# Fitting a helical minibinder to ribosomal protein L27

How can a binder grip a surface that mixes greasy side chains with lysines and exposed backbone? Nonpolar groups favor being covered, while polar groups pay for losing their water unless they find a new partner. The 60S ribosomal protein L27 from Nematocida, or possibly one domain of it, poses this problem to an 84-residue minibinder. Every structure and binding change described here comes from computation, and none has been observed experimentally.

Target sequence: MLFDKETVVILSKGKYAGCKGVIVEEIKKGDKFEYVTIVGLAKAPVPVTENMTDRQKKRRESVKCFVKKMNIRHLMSTKYKMENVFDKMQIVDTTDMSEKVCLVKEAEKLFKAAYANNPAHWVFKKQVV

Starting binder: HSEKKFKEYLKVFGKLPKEPKPVKRFLELVVKSKNYEAFFRLIERIISIQKKYAKSKDPNKKKKANEAIGRAFKAFIQYLETLQ

Backbone model:
């Protein structure tokens, strides 16, 4: 329930602690282990202005993602959702590194498109230091 | 019950260095939200990080521990801010 598909979460442990992510595969019914799959933002896109060069715009709009299966104990759910962004993305359980790279690249495309459609979404909000 | 434990830990937590600034912000958010579970989860996370690096004399590992603690503070502050 708190960790439903499309829920925005915050990671509390690991290399990506403090990053935001979206649940793309929720806990399977009957599983002993409460794992979910997350598409997370390692680098969120940054707003661009008309005065920027094409090179500057490309760098600021770039997105870096990760795809990770995590125990929900290492996540904190939020009230925010990101619907209809990753619904057609196939999550394959793969040990093949080339397939994982393709999955991450697809996630980056989808996040970038989501940013273009709704740049004010909380998932893209930069944490003030 | 959880509030009483929180108040006991404040005495210990208040002896920490005032750096980094996030400690004050985190505690303010815990009190305002009354989310004492978040306080204890962060304490457990910090203890776990310190245990992982406790026996190392390597300055790079101490730096990694401090960075991991910093990331944990950022995660929990951000989470508590969503509850406002």
């Amino acid at each position: 329930m708190l960790f439903d598909k499309e829920t925005v979460v915050i990671l509390s442990k690991g290399k990506y602690a403090g990053c935001k992510g979206v649940i793309v595969e929720e806990i399977k019914k009957g599983d002993k282990f409460e794992y979910v799959t997350i598409v997370g933002l390692a680098k969120a896109p940054v707003p661009v202005t008309e005065n920027m060069t094409d090179r500057q715009k490309k760098r600021r709009e770039s997105v870096k993602c990760f795809v990770k299966k995590m125990n929900i104990r290492h996540l904190m759910s939020t009230k925010y959702k990101m619907e209809n962004v990753f619904d057609k993305m196939q999550i394959v359980d793969t040990t093949d590194m080339s397939e994982k790279v393709c999955l991450v690249k697809e996630a980056e495309k989808l996040f970038k498109a989501a940013y273009a459609n709704n740049p004010a979404h909380w998932v893209f909000k930069k944490q003030v230091v | 019950h959880s509030e009483k434990k929180f108040k006991e830990y404040l005495k210990v937590f208040g002896k920490l260095p005032k750096e980094p600034k996030p400690v004050k912000r985190f505690l303010e958010l815990v009190v305002k939200s009354k989310n004492y579970e978040a306080f204890f989860r962060l304490i457990e996370r910090i203890i776990s990080i310190q245990k992982k690096y406790a026996k190392s004399k390597d300055p790079n590992k101490k730096k990694k521990a401090n960075e991991a603690i910093g990331r944990a503070f950022k995660a929990f502050i951000q989470y508590l801010e969503t509850l406002q």

Each variant is made from, and compared with, the best design so far, called the working design.

## Helix 4 and the face it covers

Problem: What does K74E/F76M do in the binder's helix 4?

Solution: Predicted binding is greatly reduced. Originally K74 rests against target Q127, and F76 against target S12 and M76. The variant has no reliable placement, and either the charge reversal or the lost ring could be responsible.

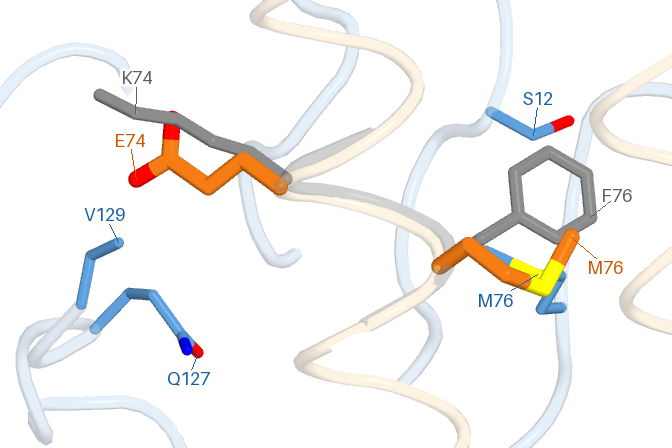
K74E/F76M near target S12, M76, Q127 and V129, with old side chains gray, new ones orange and target residues blue. These views use one predicted model apiece and draw its polar contacts as dashes; the discussion ignores those that don't recur across predictions.

Problem: How does Y79L, in the same helix, affect binding?

Solution: It is expected to hurt badly. Binder Y79 lies against target M76, and with leucine the complex becomes uncertain. Methionine sulfur often pairs well with aromatic rings, an interaction that leucine cannot supply.

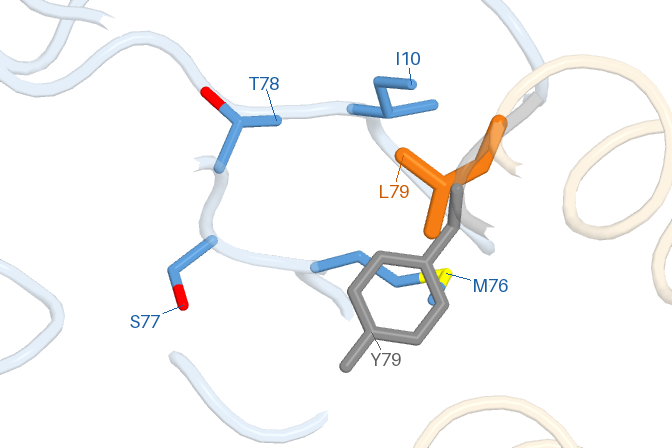
Y79L beside target I10, M76, S77 and T78.

Problem: What follows from K74M/Q78Y?

Solution: The predicted effect is strongly negative. Binder K74 and Q78 both touch target Q127, and Q78 hydrogen-bonds to target K20 and the G18 backbone. A rigid tyrosine may fit poorly here, but with paired mutations and no dependable structure, the cause stays open.

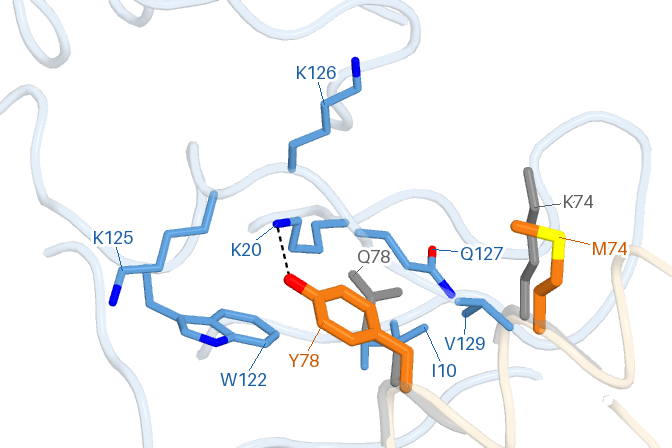
K74M/Q78Y near target I10, K20, W122, Q127 and V129.

Problem: What happens when R71E reverses a charge on helix 4?

Solution: It is expected to reduce affinity sharply. Binder R71 hydrogen-bonds to the backbone of target G14 and leans on A17. Glutamate cannot donate a hydrogen bond to a backbone carbonyl, which may explain why no convincing complex emerges.

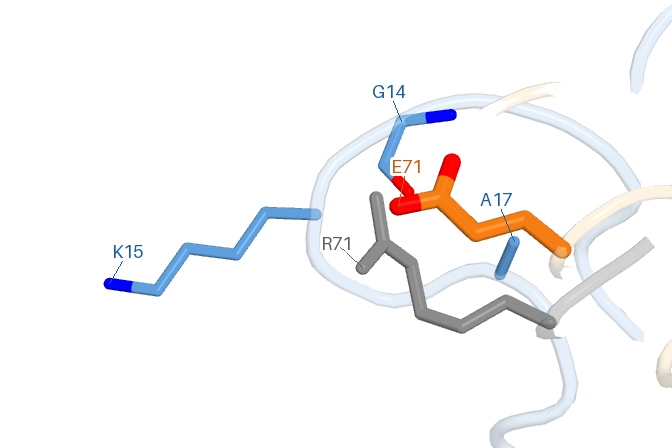
R71E beside target G14, K15 and A17.

Problem: What is the effect of K74Y?

Solution: Predicted binding is essentially unchanged. The lysine's contact with target Q127 gives way to a glancing tyrosine contact with V129, and binder R71 loses its bond to target G14. Position 74 apparently does not require a positive charge, but the working design keeps its lysine.

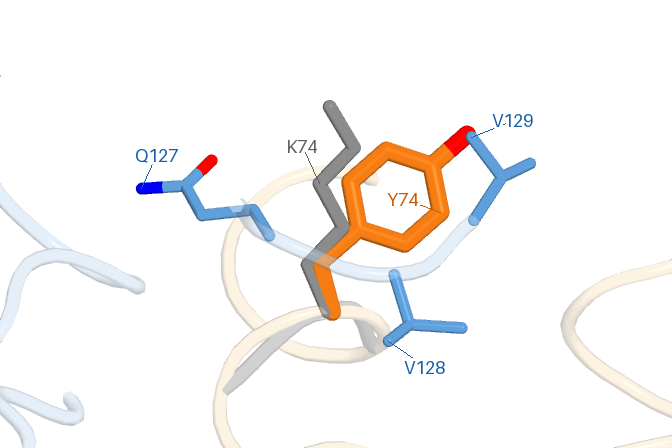
K74Y beside target Q127, V128 and V129.

Problem: How does T82K, near the end of helix 4, fare?

Solution: The predicted effect is large and negative. Binder T82 nestles against target T78, Y80 and W122, whereas the lysine variant cannot be positioned with confidence. A long, charged side chain probably suits this partly aromatic niche less well than compact threonine.

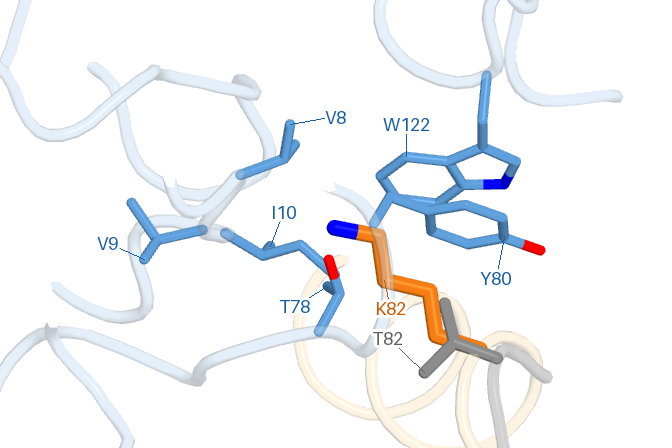
T82K laid onto the earlier design's pose, near target I10, T78, Y80 and W122.

## The loop from S12 to A17

Problem: What does swapping basic residues on helices 3 and 4, R45K/K74R, do?

Solution: It is expected to hurt considerably. Binder R45 lies against target K13 despite their like charges, while K45 contacts S12 instead, and binder F76 loses its own S12 contact. R74 makes a backbone hydrogen bond with target Q127 and touches V129. Keeping the charges is evidently not enough, though neither mutation can be singled out.

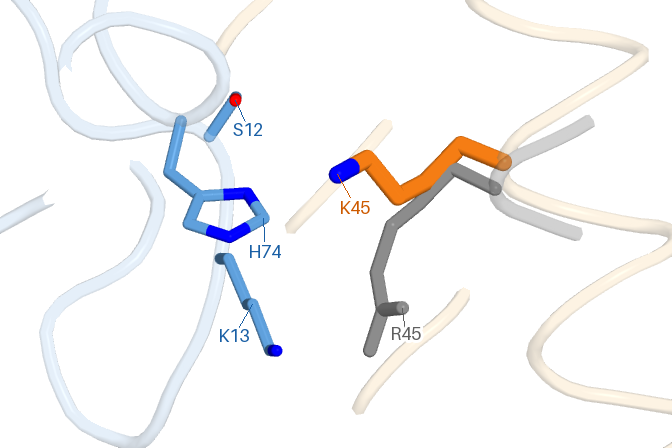
R45K beside target S12, K13 and H74.

Problem: What comes of placing glutamines in helix 4 with R71Q/F76Q?

Solution: Predicted binding is reduced by a wide margin. The variant replaces both the arginine that reaches target G14 and A17 and the ring that covers target S12 and M76, and its pose is unresolved. Shorter reach at 71 and greater polarity at 76 are both plausible causes.

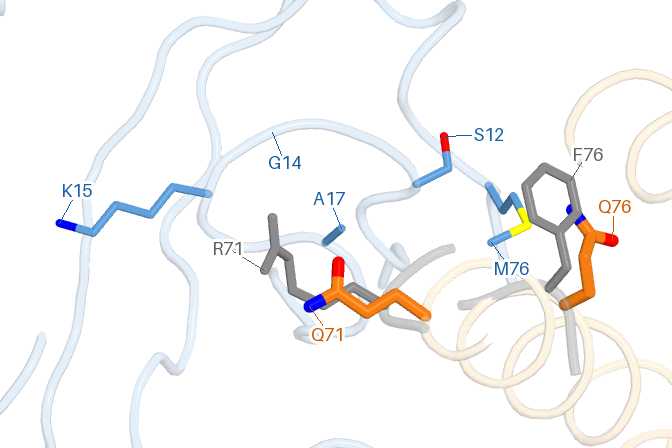
R71Q/F76Q near target S12, G14, K15, A17 and M76.

## The supporting helices and the middle of helix 4

Problem: What does V12I/S33T, in the binder's helices 1 and 2, change?

Solution: It is expected to enhance affinity, and it becomes the working design. Neither position touches the target consistently, before or after, so contacts do not explain the gain. Each mutation adds a methyl group, which might help settle the binder's own fold.

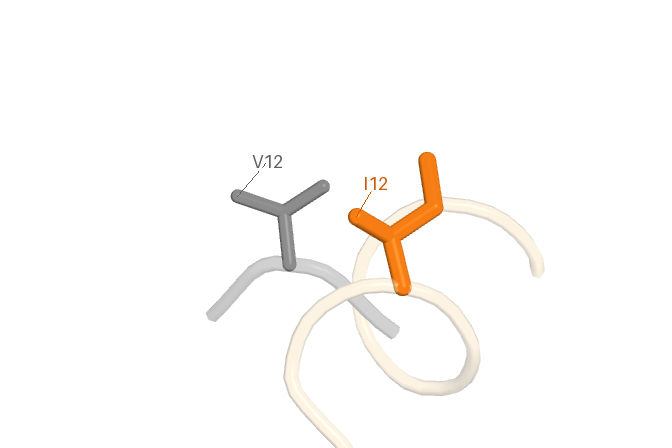
V12I, with no target residue close enough to draw.

Problem: How does R71D compare with the working design?

Solution: The predicted effect is strongly negative. Binder R71 here bonds to the target G14 backbone and lies along K15 and A17, while aspartate yields no trustworthy arrangement. Like glutamate, it lacks arginine's donors and reach, and any attraction to target K15 seems unable to compensate.

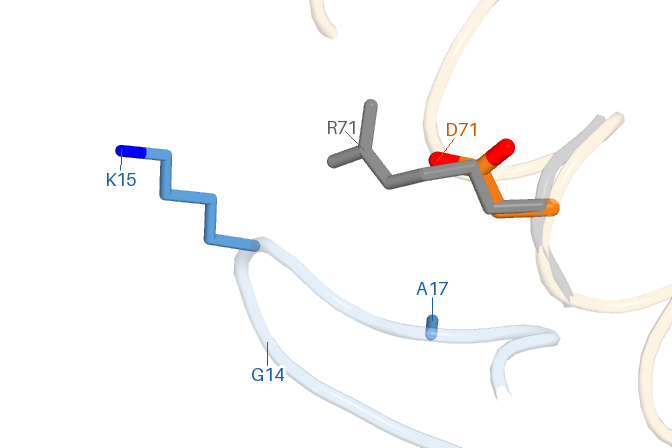
R71D beside target G14, K15 and A17.

Problem: What happens with Q78M in helix 4?

Solution: Predicted binding is improved, and the mutation is carried forward. Binder Q78 hydrogen-bonds to target Q127 and the G18 backbone. Methionine gives up those bonds but fits against target I10, K20, W122 and Q127, while binder E81 gains a hydrogen bond to Q127. A flexible, nonpolar chain probably suits the isoleucine, the tryptophan and the lysine's hydrocarbon stem better than an amide does.

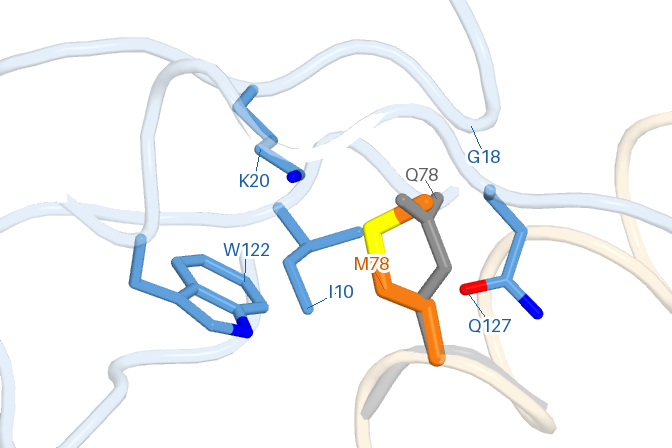
Q78M among target I10, G18, K20, W122 and Q127.

Problem: What is the effect of F13L/Q50H, in the binder's helices 1 and 3?

Solution: The pair is expected to help and joins the working design. Neither the old nor the new residues make lasting contact with the target. The benefit is presumably indirect and cannot be assigned to either mutation.

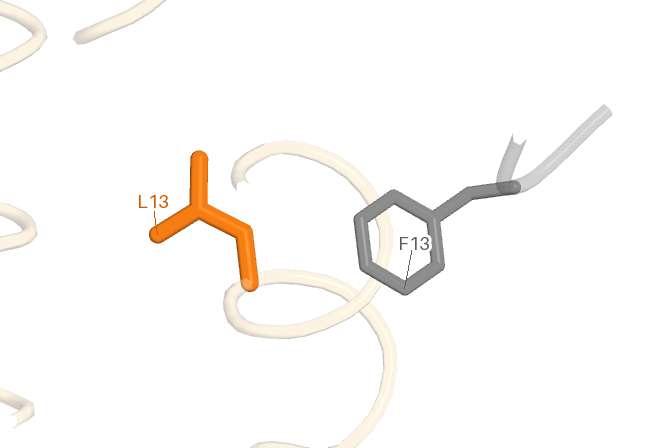
F13L, with the old binder laid onto the new pose and no target residue close enough to draw.

## Helix 3 and the binder's periphery

Problem: What does replacing the helix 3 arginines with R41M/R45A do?

Solution: It is expected to reduce affinity greatly. Binder R41 hydrogen-bonds to the backbone of target R73, and R45 rests on target K13, but neither replacement holds onto the target. Any relief from like-charge repulsion appears to be outweighed by the lost contacts.

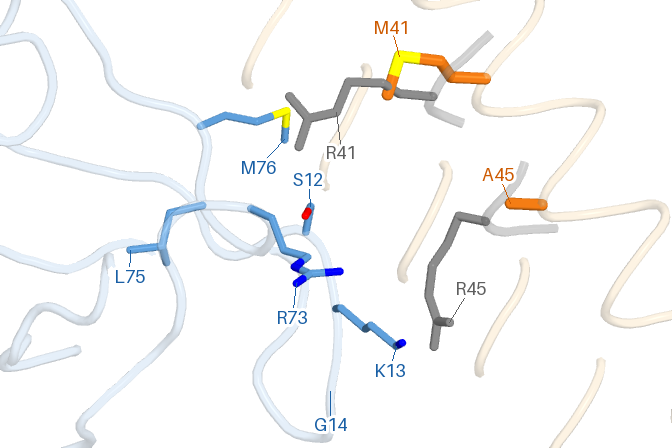
R41M/R45A near target S12, K13, R73, L75 and M76.

Problem: How does P17A, in a binder loop, affect binding?

Solution: The predicted effect is neutral, and the mutation is not kept. Neither proline nor alanine engages the target steadily. The bond between binder E81 and target Q127 disappears, which suggests that it contributes little.

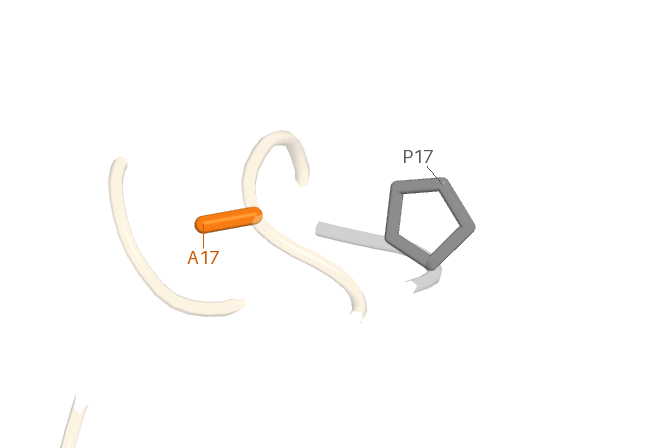
P17A, with the old binder laid onto the new pose and no target residue close enough to draw.

Problem: What about P17A/S48E, which also alters helix 3?

Solution: Predicted binding is again about the same, so the working design stands. Neither position has a stable target contact, and the binder's E81 bond is again lost. The added negative charge apparently gains little without a partner.

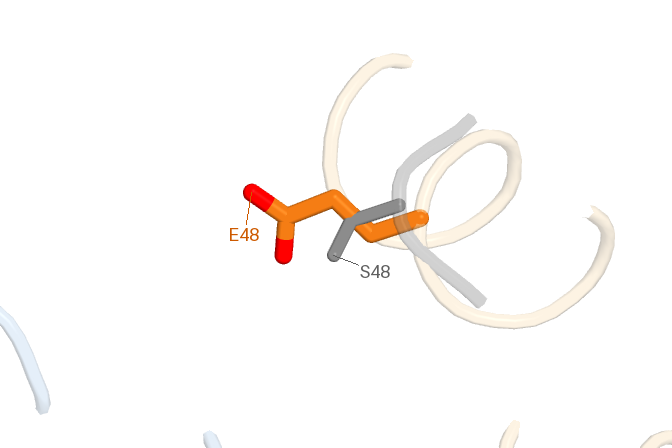
S48E, with no target residue close enough to draw.

Problem: What results from R41E/T82H, spanning helices 3 and 4?

Solution: The predicted effect is heavily negative. Binder E41 loses the arginine's bond to the target R73 backbone, while H82 retains threonine's contacts with target T78, Y80 and W122. Binder Y79 gains target I10, but F76 loses S12 and E81 loses Q127. The missing R41 bond is a plausible cause, although histidine could also disturb the fit.

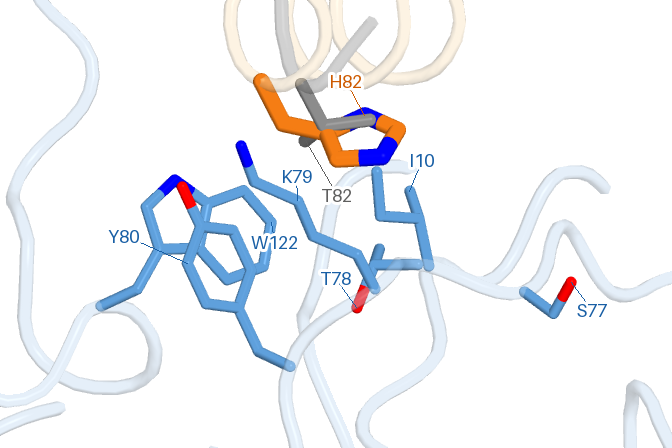
T82H beside target I10, T78, Y80 and W122.

## Helix 4 between the loop and the strands

Problem: What does a nonpolar side chain at 71, R71L, do?

Solution: It is expected to hurt. Leucine keeps the contact with target A17 but cannot bond to G14. Binder K74 loses target G18 and E81 loses Q127, while R41 gains a bond to the target L75 backbone. The penalty is milder than with either acid, suggesting that arginine contributes through both its hydrocarbon stem and its polar tip.

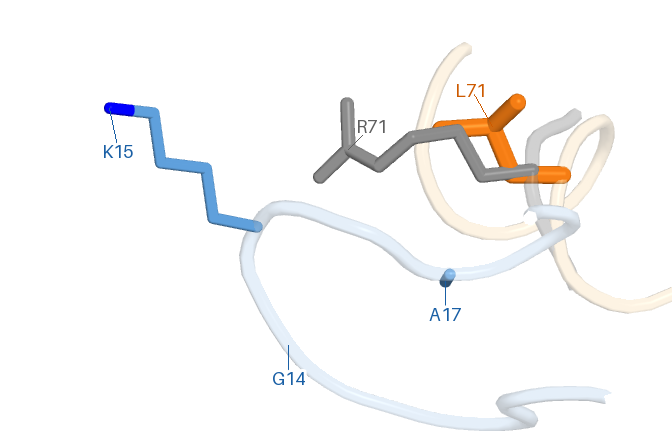
R71L beside target G14, K15 and A17.

Problem: How do neighboring asparagines, A75N/F76N, fare?

Solution: Predicted binding is severely reduced, with no credible pose. Binder A75 only grazes target I10, L11, S12, G18 and M76, and F76 covers target S12 and M76. Asparagine might crowd the first position or leave polar groups unsatisfied at either, and it also favors helices poorly.

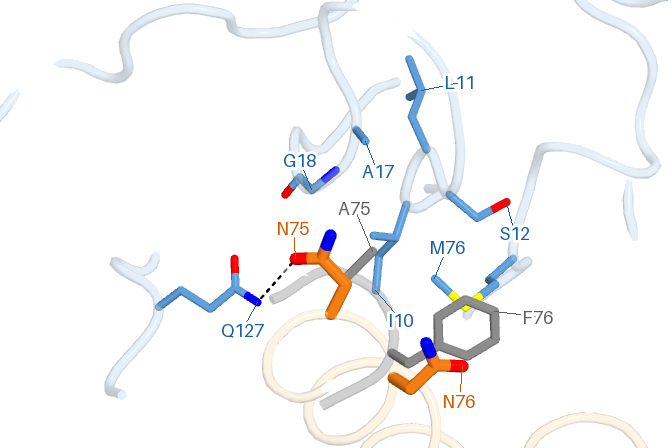
A75N/F76N near target I10, L11, S12, G18 and M76.

Problem: What is the effect of R41F/M78N, in helices 3 and 4?

Solution: It is expected to reduce affinity steeply, and the binder's placement becomes unclear. Phenylalanine cannot reproduce the bond from binder R41 to the target R73 backbone. Short, polar asparagine is unlikely to match methionine's fit against target I10, K20, W122 and Q127. Either loss could matter.

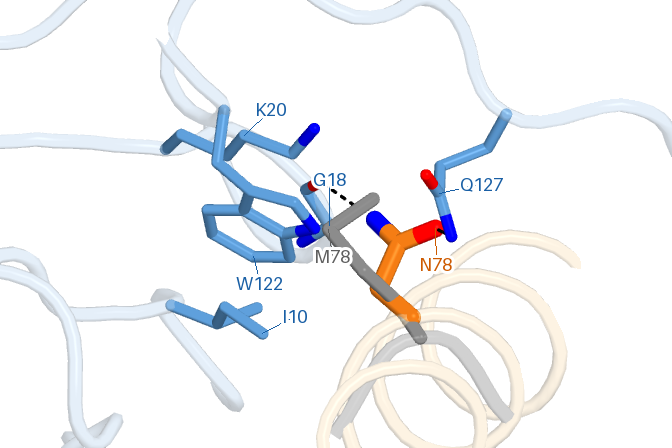
M78N among target I10, G18, K20, W122 and Q127.

## What the L27 surface favors

The best design carries V12I/F13L/S33T/Q50H/Q78M. Its modelled interface is confident, and its predicted binding is greatly improved over the start.

Final binder: HSEKKFKEYLKILGKLPKEPKPVKRFLELVVKTKNYEAFFRLIERIISIHKKYAKSKDPNKKKKANEAIGRAFKAFIMYLETLQ

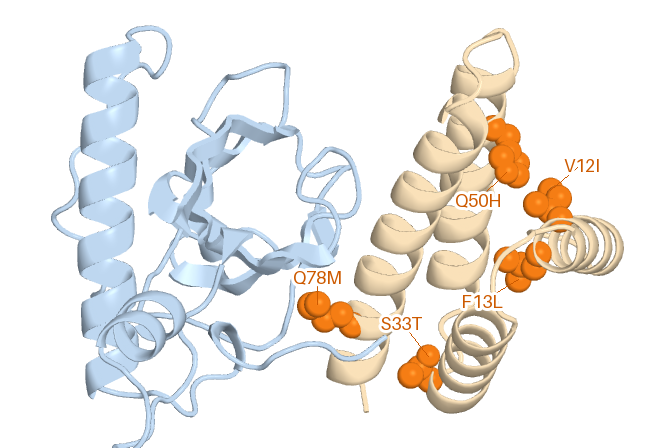
The whole final complex, with the target pale blue, the binder pale orange and side chains that differ from the start as orange spheres.

The predictions favor an interface carried by helix 4, with a largely nonpolar center. Binder position 78 suits flexible methionine against target I10, K20 and W122. Position 79 favors tyrosine over leucine against target M76, and position 82 favors compact threonine over lysine beside target T78, Y80 and W122. Phenylalanine at 76 and small alanine at 75 look worth keeping, though they are only ever changed alongside another residue.

Around that center, the predictions favor arginines that reach the target's backbone: R71 to G14 and, on evidence from paired mutations, R41 to R73. Binder R45 is retained despite its neighbor, target K13. Position 74 accepts lysine or tyrosine, the E81 hydrogen bond appears dispensable, and changes away from the interface can improve predicted binding.

The main things to avoid are acids at 71, lysine at 82, loss of the ring at 79 and, more tentatively, short polar residues in the center or removal of the helix 3 arginines. In these models, shape and backbone hydrogen bonding appear to be better guides than simply opposing the target's positive charge.